# Reading a nanobody interface on a lipocalin-like protein

The target is a lipocalin-like domain-containing protein from Pseudomonadota: MVSSPWVGRWQGPEGTYLEITGGPGTYSVTVQNLDGPRSFNAKAGTDTLVFERDGVLETIHAGSGPETGMKWLADKRDCLIVKTGEGYCRD

The starting binder is a nanobody of 120 residues: QVQLQESGGGLVQAGGSLRLSCAASGSTGSIYVMGWYRQAPGKEREFVAGILRDGVSLYADSVKGRFTISRDNDTVYLQMNSLKPEDTAVYYCAALRPPGGGYSRRYFYWGQGTQVTVSS

Co-folded model of the target and the binder:
Amino acid sequence: MVSSPWVGRWQGPEGTYLEITGGPGTYSVTVQNLDGPRSFNAKAGTDTLVFERDGVLETIHAGSGPETGMKWLADKRDCLIVKTGEGYCRD
Amino acid sequence: QVQLQESGGGLVQAGGSLRLSCAASGSTGSIYVMGWYRQAPGKEREFVAGILRDGVSLYADSVKGRFTISRDNDTVYLQMNSLKPEDTAVYYCAALRPPGGGYSRRYFYWGQGTQVTVSS
Repeated sequence: MVSSPWVGRWQGPEGTYLEITGGPGTYSVTVQNLDGPRSFNAKAGTDTLVFERDGVLETIHAGSGPETGMKWLADKRDCLIVKTGEGYCRD
Repeated sequence: QVQLQESGGGLVQAGGSLRLSCAASGSTGSIYVMGWYRQAPGKEREFVAGILRDGVSLYADSVKGRFTISRDNDTVYLQMNSLKPEDTAVYYCAALRPPGGGYSRRYFYWGQGTQVTVSS
């Protein structure tokens, strides 16, 4: 089960962020990118959060900065990853 | 590699029901989410329903209460009740491999699609 340690804000490059609130089991996910912040209702699986965005099922997984595929995050170790090129980190 | 094979599509009158099946084969151990998308003529492919391997399910608002997704091992089913002409589309089974577990990139596997036609 995705746990409360993911709650809070995770930083991406150039002012982007991912913010997770709520729980347990059902979370609110806010994604800030070029189009401004957008919020989604997410459900927790065993090791992921799942939400629908623009007709696509998206997942959030924990991983390292290199796993994001983003040079700006390559030195980070504690990240959440939506897909290659969309990652958010704390350290 | 993962292969997805849909079945169960067809022609049905409004208010009727259909049950779609999708069997996954190949290297299925890395698939976390399976589900259904649909594409009507002239429209973009849109999410319908998804199910995680632990059984947690999600639905598009347009089908909530009418469609039920379920999973038995590597086979996913979509029970479609109270069908409307607006549900007419090609329905695609999809499987998502998320990043992690030795993979740096997420990947979608797609079936060939099965036609659902709802007449009024």

The site of interest lies mainly on the target's strands, around Val50, Leu57, Thr59 and His61, with loop residues such as Thr46 and Thr84 alongside. All structures and binding effects here are computed, and none is measured.

Numbering is sequential along each chain, without an antibody scheme. Mutations always belong to the binder, and each candidate is compared with the parent, the best design so far. The first parent is the starting nanobody, which cannot be placed on the target with confidence.

## Across the three binding loops

Does Leu52Tyr/Phe108Lys help or hurt? It hurts predicted binding. CDR2 gains an aromatic ring, while CDR3 trades one for a positive charge. Neither design has a reliable pose, so no contact explains the decline.

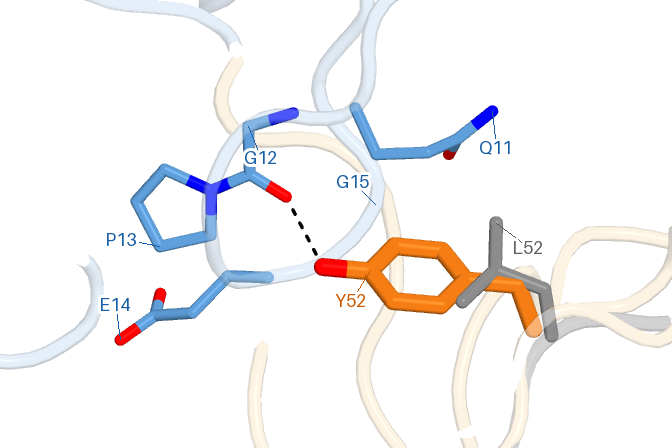
Leu52Tyr near target Gln11 to Gly15, with the old binder overlaid on the new pose, the old side chain gray, the new one orange and the target's residues blue. Throughout, dashed lines are the polar contacts of just the one model drawn; the text counts only contacts that most of the models share.

Is Val33His/Arg53Gln something we would regret ordering? Probably, as predicted binding gets worse. A small hydrophobic side chain in CDR1 becomes a polar ring, and CDR2 loses a charge. The placement stays uncertain.

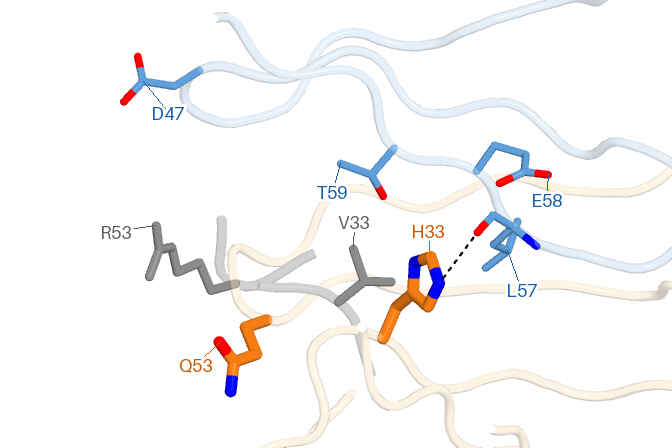
Val33His/Arg53Gln with target Asp47, Leu57, Glu58 and Thr59.

Does Asp54Thr/Leu58Ile sacrifice binding strength? Yes, according to the prediction. Both mutations sit in CDR2, one removing a carboxylate and the other moving a branch closer to the backbone. We have no dependable contacts to compare.

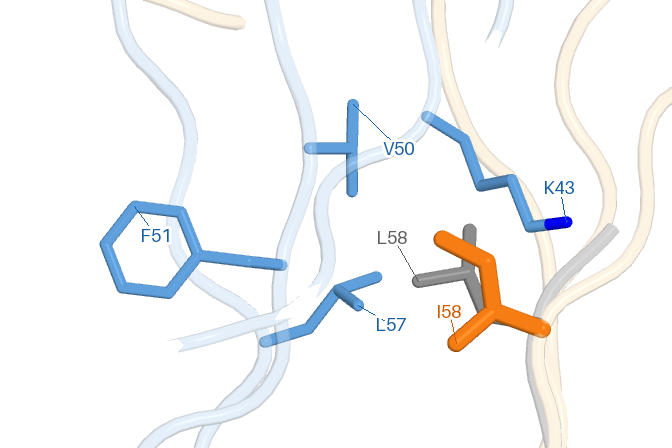
Leu58Ile with target Lys43, Val50, Phe51 and Leu57.

Would Tyr32Glu/Leu52Pro/Pro99Gly outcompete the parent for the target? No, it is predicted to lose. It adds a charge to CDR1, a constraint to CDR2 and flexibility to CDR3, and still finds no convincing position.

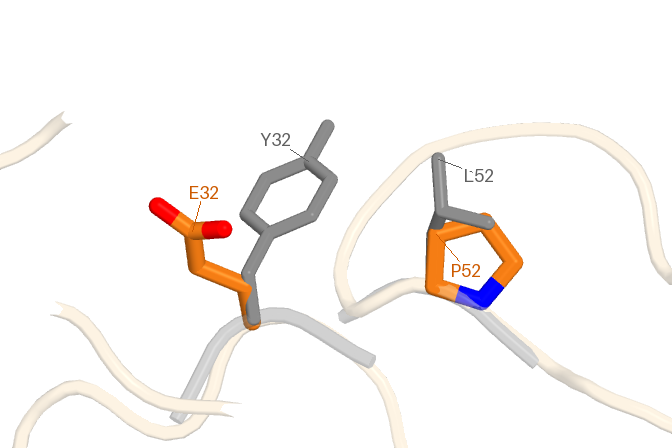
Tyr32Glu/Leu52Pro, with the old binder overlaid on the new pose and no target residue near enough to draw.

Does Ser57Thr/Arg106Pro help or hurt? In the model, it hurts. CDR2 gains a methyl group, and CDR3 swaps a long, charged side chain for a rigid ring. With the pose unresolved, the cause stays open.

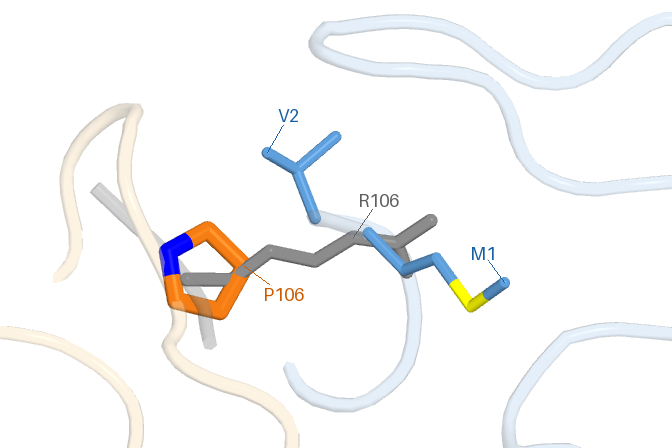
Arg106Pro near target Met1 and Val2, with the old binder overlaid on the new pose.

Would we regret ordering Gly50Asn/Leu52Ile/Ser104Asp? Probably, since computed binding weakens. CDR2 acquires a side chain where there was none and reshapes another, while CDR3 gains a negative charge. Again there is no trustworthy interface to read.

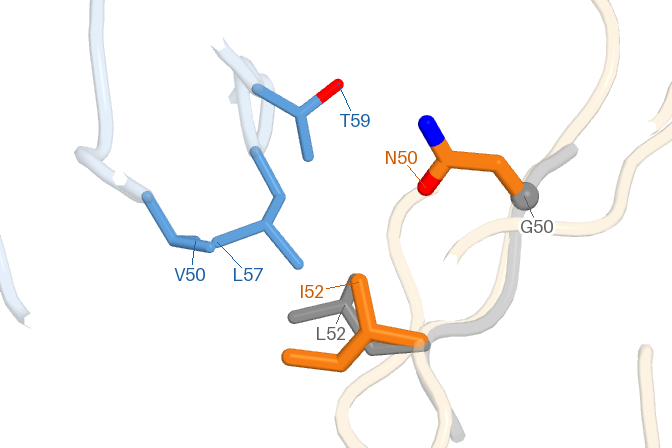
Gly50Asn/Leu52Ile near target Val50, Leu57 and Thr59, with the old binder overlaid on the new pose.

Does Tyr32Val/Asp54Leu give up binding strength? Yes, the prediction is weaker. Polar groups in CDR1 and CDR2 give way to aliphatic ones, and the binder remains unsettled.

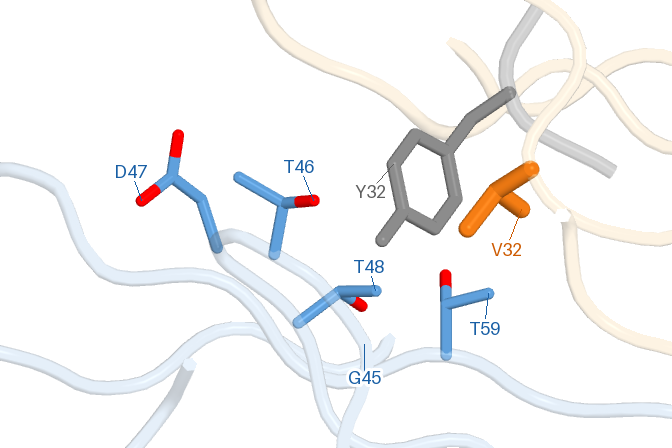
Tyr32Val with target Gly45 to Thr48 and Thr59.

Would Tyr32Thr/Arg106His outcompete the parent? Yes, the model suggests it would, and a credible pose appears. In CDR3, His106 hydrogen-bonds to the backbone of target Val82 and rests against target Lys83. Thr32, in CDR1, makes no lasting contact. Removing a charge near that lysine might help, as might shedding the bulky tyrosine, but we cannot separate the two. This candidate becomes the parent.

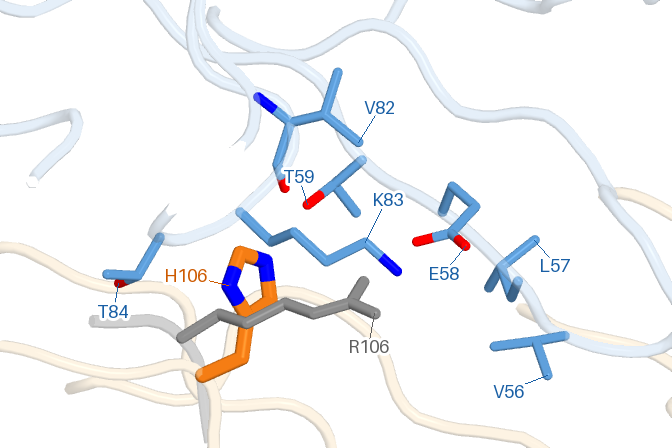
Arg106His with target Val56 to Thr59 and Val82 to Thr84.

## Along the target's strands

Does Ser57Thr/Phe108Tyr help or hurt? It hurts the prediction, and the pose becomes unreliable. In the parent, the backbone of binder Ser57 hydrogen-bonds to target Lys43, while binder Phe108 grazes target Val56 and Leu57. Each mutation adds very little bulk, and these contacts do not explain the loss.

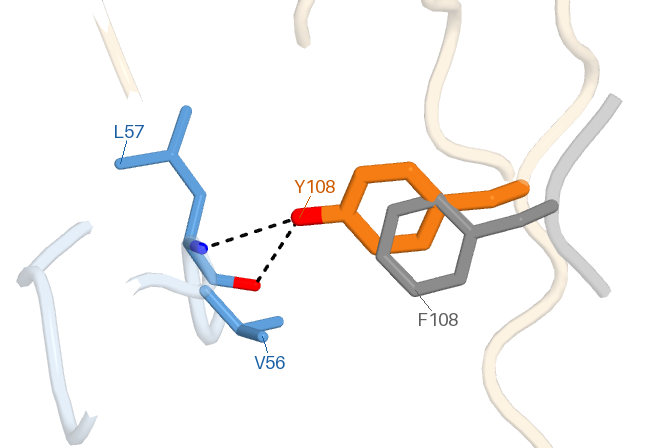
Phe108Tyr with target Val56 and Leu57.

Is Asp54Gln/Ser57Trp an order we would regret? Very probably: predicted binding gets far worse. Binder Asp54 lies against target Gly45 and hydrogen-bonds to both the backbone and side chain of target Thr46. A longer, neutral glutamine may fit that loop poorly, or tryptophan may crowd the area near target Lys43. The candidate has no secure pose in which to check.

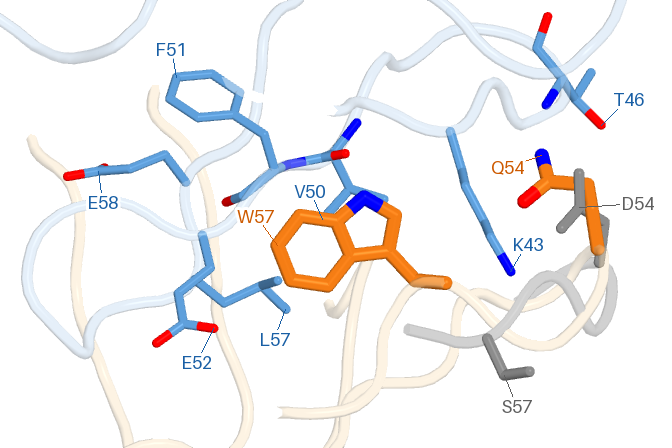
Asp54Gln/Ser57Trp overlaid on the parent's pose, with target Lys43, Thr46, Val50 and Leu57.

Does Leu96Ile/Pro98Gly sacrifice strength? Yes, a great deal of predicted strength, along with the defined pose. In the parent's CDR3, Leu96 leans on target Thr59, and Pro98 brushes target Thr59 and His61. Different branching could spoil the fit, and glycine could loosen the loop.

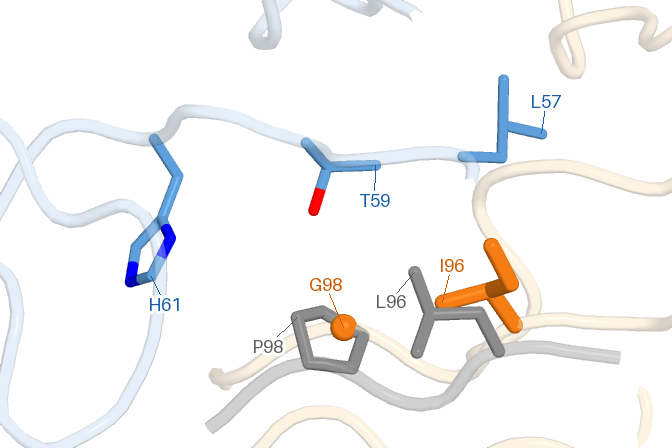
Leu96Ile/Pro98Gly with target Leu57, Thr59 and His61.

Would Ser57Ile/Pro99Glu outcompete the parent? No, it is expected to lose badly, and its placement is uncertain. The parent's Pro99 sits against target His61 and hydrogen-bonds to it through the backbone. Glutamate may suit that spot poorly, though isoleucine also adds bulk at binder position 57, where every replacement so far has been part of a losing candidate.

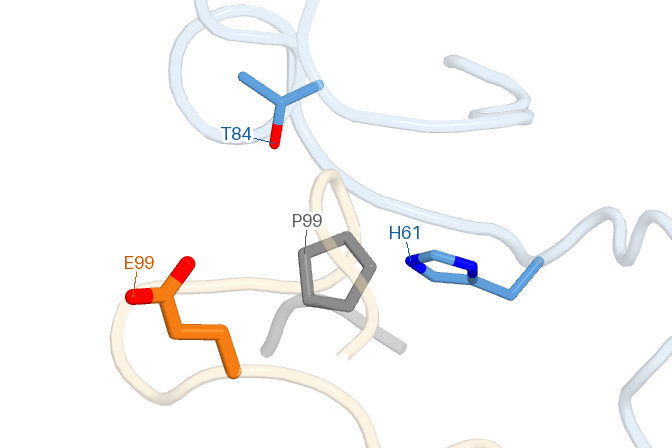
Pro99Glu overlaid on the parent's pose, with target His61 and Thr84.

Does Leu58Ile/His106Arg/Phe108Tyr help or hurt? It helps predicted binding and becomes the parent. Binder Ile58 keeps leucine's contacts with target Val50, Phe51 and Leu57, a hydrophobic patch, but lets go of target Lys43. Binder Tyr108, whose hydroxyl phenylalanine lacks, hydrogen-bonds to the backbone of target Leu57. Binder Arg106 gives up the bond to target Val82 and forms a salt bridge with target Glu58, though it lies against the like-charged target Lys83. Elsewhere, binder Leu52 reaches target Thr48, and binder Val56 leaves target Ala44.

Notice that the pose survives without His106, and that Leu58Ile and Phe108Tyr have each appeared in a losing candidate. A mutation's company seems to matter.

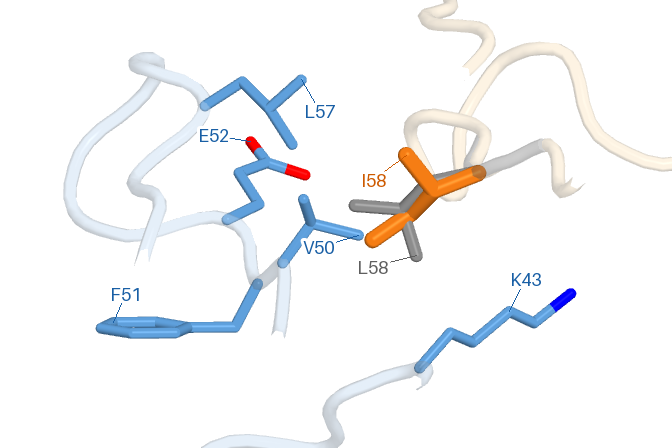
Leu58Ile with target Lys43, Val50, Phe51, Glu52 and Leu57.

## The hydrophobic patch and its surroundings

Would we regret Ile58Asn/Pro99Tyr/Arg105Gly? Very likely, as modelled binding falls sharply and the pose is no longer dependable. In this parent, binder Pro99 only skims target Ile81 to Lys83, and binder Arg105 skims target Thr84. Ile58 is more firmly engaged, so putting a polar amide against the hydrophobic patch is the leading suspect, though not an isolated one.

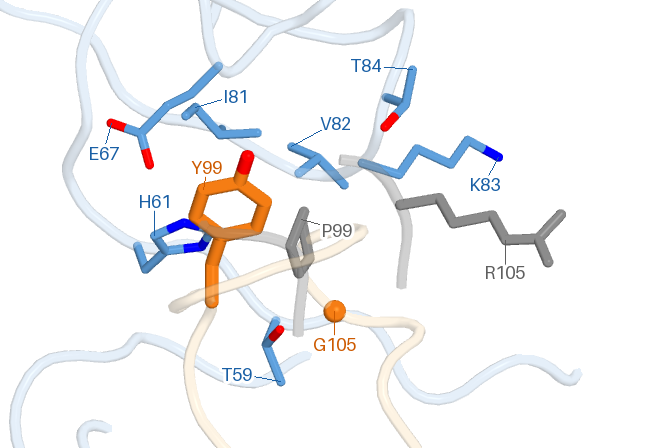
Pro99Tyr/Arg105Gly with target His61, Glu67 and Ile81 to Thr84.

Does Leu52Ser/Ser104Tyr cost binding strength? Yes, the predicted cost is large, and the binder loses its clear placement. Binder Leu52 covers target Thr48 and Val50, a surface serine is probably too small to fill. The backbone of binder Ser104 hydrogen-bonds to target Thr84, and a bulky tyrosine might prevent that close approach.

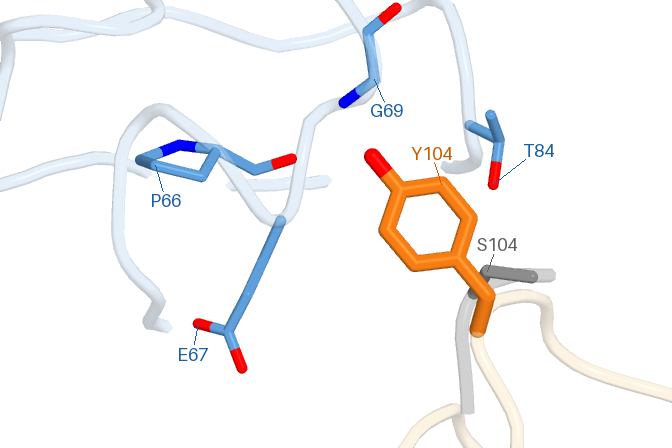
Ser104Tyr overlaid on the parent's pose, with target Pro66, Glu67, Gly69 and Thr84.

Would Val56Pro/Pro98Leu/Arg106Gln outcompete the parent? Yes, it is predicted to, and it takes over as parent. Binder Leu98 settles against target Thr48 and Thr59, where proline made only glancing contact with target Thr59 and His61. Binder Gln106 hydrogen-bonds to target Thr59, giving up both the salt bridge and the repulsion from target Lys83. Binder Pro56 touches target Lys43 more lightly than valine did.

The changes spread: binder Phe47 meets target Val56 and binder Asp54 meets target Gly45, while binder Leu52 leaves target Thr48 and binder Ser57 loses its bond to target Lys43. Better packing and less repulsion plausibly outweigh the losses.

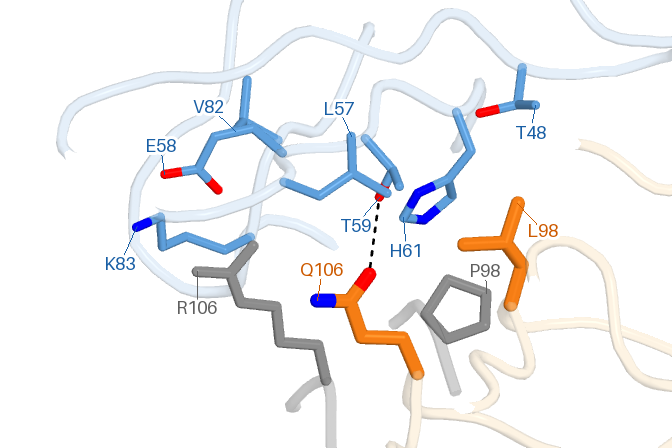
Pro98Leu/Arg106Gln with target Thr48, Glu58, Thr59, His61 and Lys83.

Does Ile58Leu/Arg105His help or hurt? It hurts computed binding. Binder His105 hydrogen-bonds to target Thr84, which arginine only grazed, and binder Phe47 gains contact with target Gly55. Binder Leu58 keeps target Val50 and Phe51 but exchanges target Leu57 for Lys43. Perhaps covering that leucine matters more here than the new bond does.

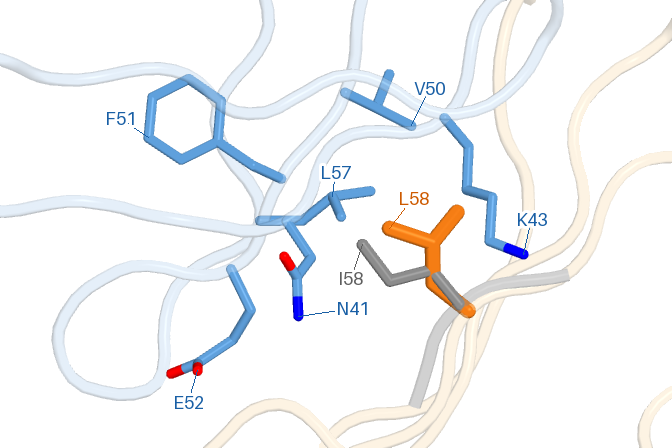
Ile58Leu with target Lys43, Val50, Phe51 and Leu57.

Is Thr32Asp/Ile58His/Tyr108Trp one we would regret ordering? Very probably, for predicted binding is much worse and no firm pose remains. Histidine brings polarity to the hydrophobic patch, and tryptophan lacks the hydroxyl of Tyr108, the likely link to target Leu57's backbone. Aspartate adds a charge where binder Thr32 lightly meets target Thr48. Any of these could contribute.

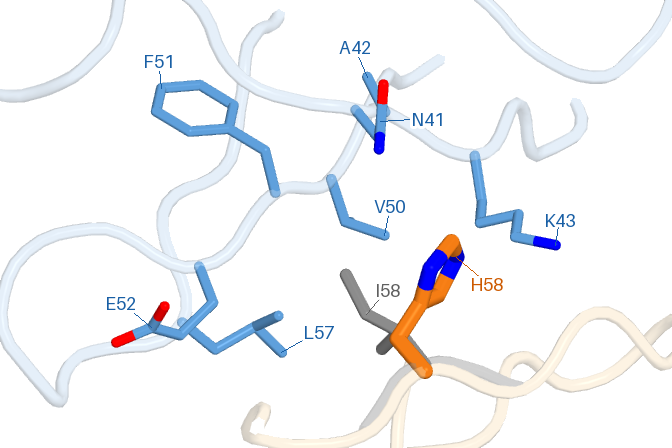
Ile58His overlaid on the parent's pose, with target Lys43, Val50, Phe51 and Leu57.

Does Pro56Val/Pro99Tyr sacrifice binding strength? No, predicted strength improves, and both mutations are kept. The restored binder Val56 lightly touches target Met1 and Gly45, besides the Lys43 and Ala44 that proline brushed. Binder Tyr99 has no steady contact, although proline lay against target His61.

The gains appear elsewhere. Binder Tyr103 now meets target His61, and binder Ser104 bonds through its backbone to target Thr84. Meanwhile binder Asp54 leaves target Gly45, Leu98 leaves target Thr48, and Gln106 loses its bond to target Thr59. Removing the prolines may let the loops resettle. Evidently Pro99Tyr, part of an earlier heavy loss, can be accommodated.

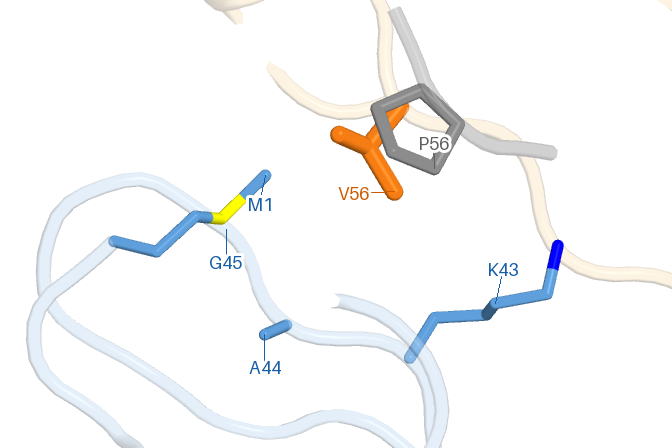
Pro56Val with target Met1, Lys43, Ala44 and Gly45.

## What this target wants

That last candidate is the best overall, with a confidently modelled interface and far better predicted binding than the start. It carries Tyr32Thr/Leu58Ile/Pro98Leu/Pro99Tyr/Arg106Gln/Phe108Tyr.

Its sequence is: QVQLQESGGGLVQAGGSLRLSCAASGSTGSITVMGWYRQAPGKEREFVAGILRDGVSIYADSVKGRFTISRDNDTVYLQMNSLKPEDTAVYYCAALRLYGGGYSRQYYYWGQGTQVTVSS

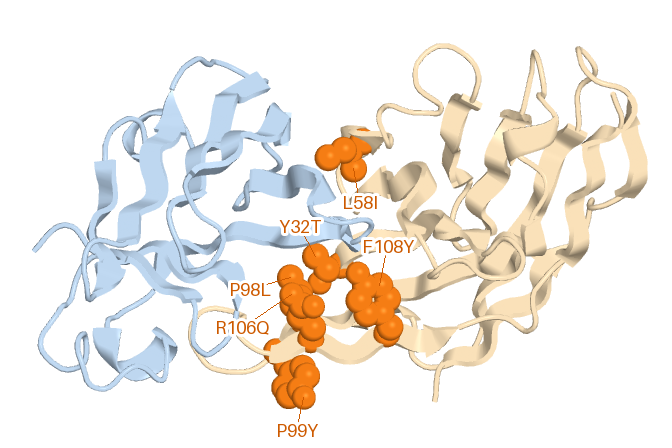
The final complex, with the target pale blue, the binder pale orange and side chains that differ from the start as orange spheres.

The predictions favor hydrophobic cover for target Val50, Phe51 and Leu57. Binder Ile58 touches all three, with binder Leu52 on target Val50 and binder Val33 on target Leu57. The framework contributes aromatic side chains: Phe47 lies against target Glu52, Val56 and Leu57 and bonds backbone to backbone with target Gly55, while Tyr37 hydrogen-bonds to the backbone of target Leu57.

Around that patch, they favor short polar side chains facing the target's loops, with binder Asp54 bonding to target Thr46 and binder Ser104 to target Thr84. Along the strand, binder Leu98 offers an aliphatic surface to target Thr59, and binder Tyr103 a ring to target His61. A charge at binder position 106 appears dispensable.

They argue against polar residues at binder position 58, replacing Leu52 or Asp54, and enlarging Ser57 or Ser104. Every mutation here is tested alongside others, so each of these preferences remains an inference.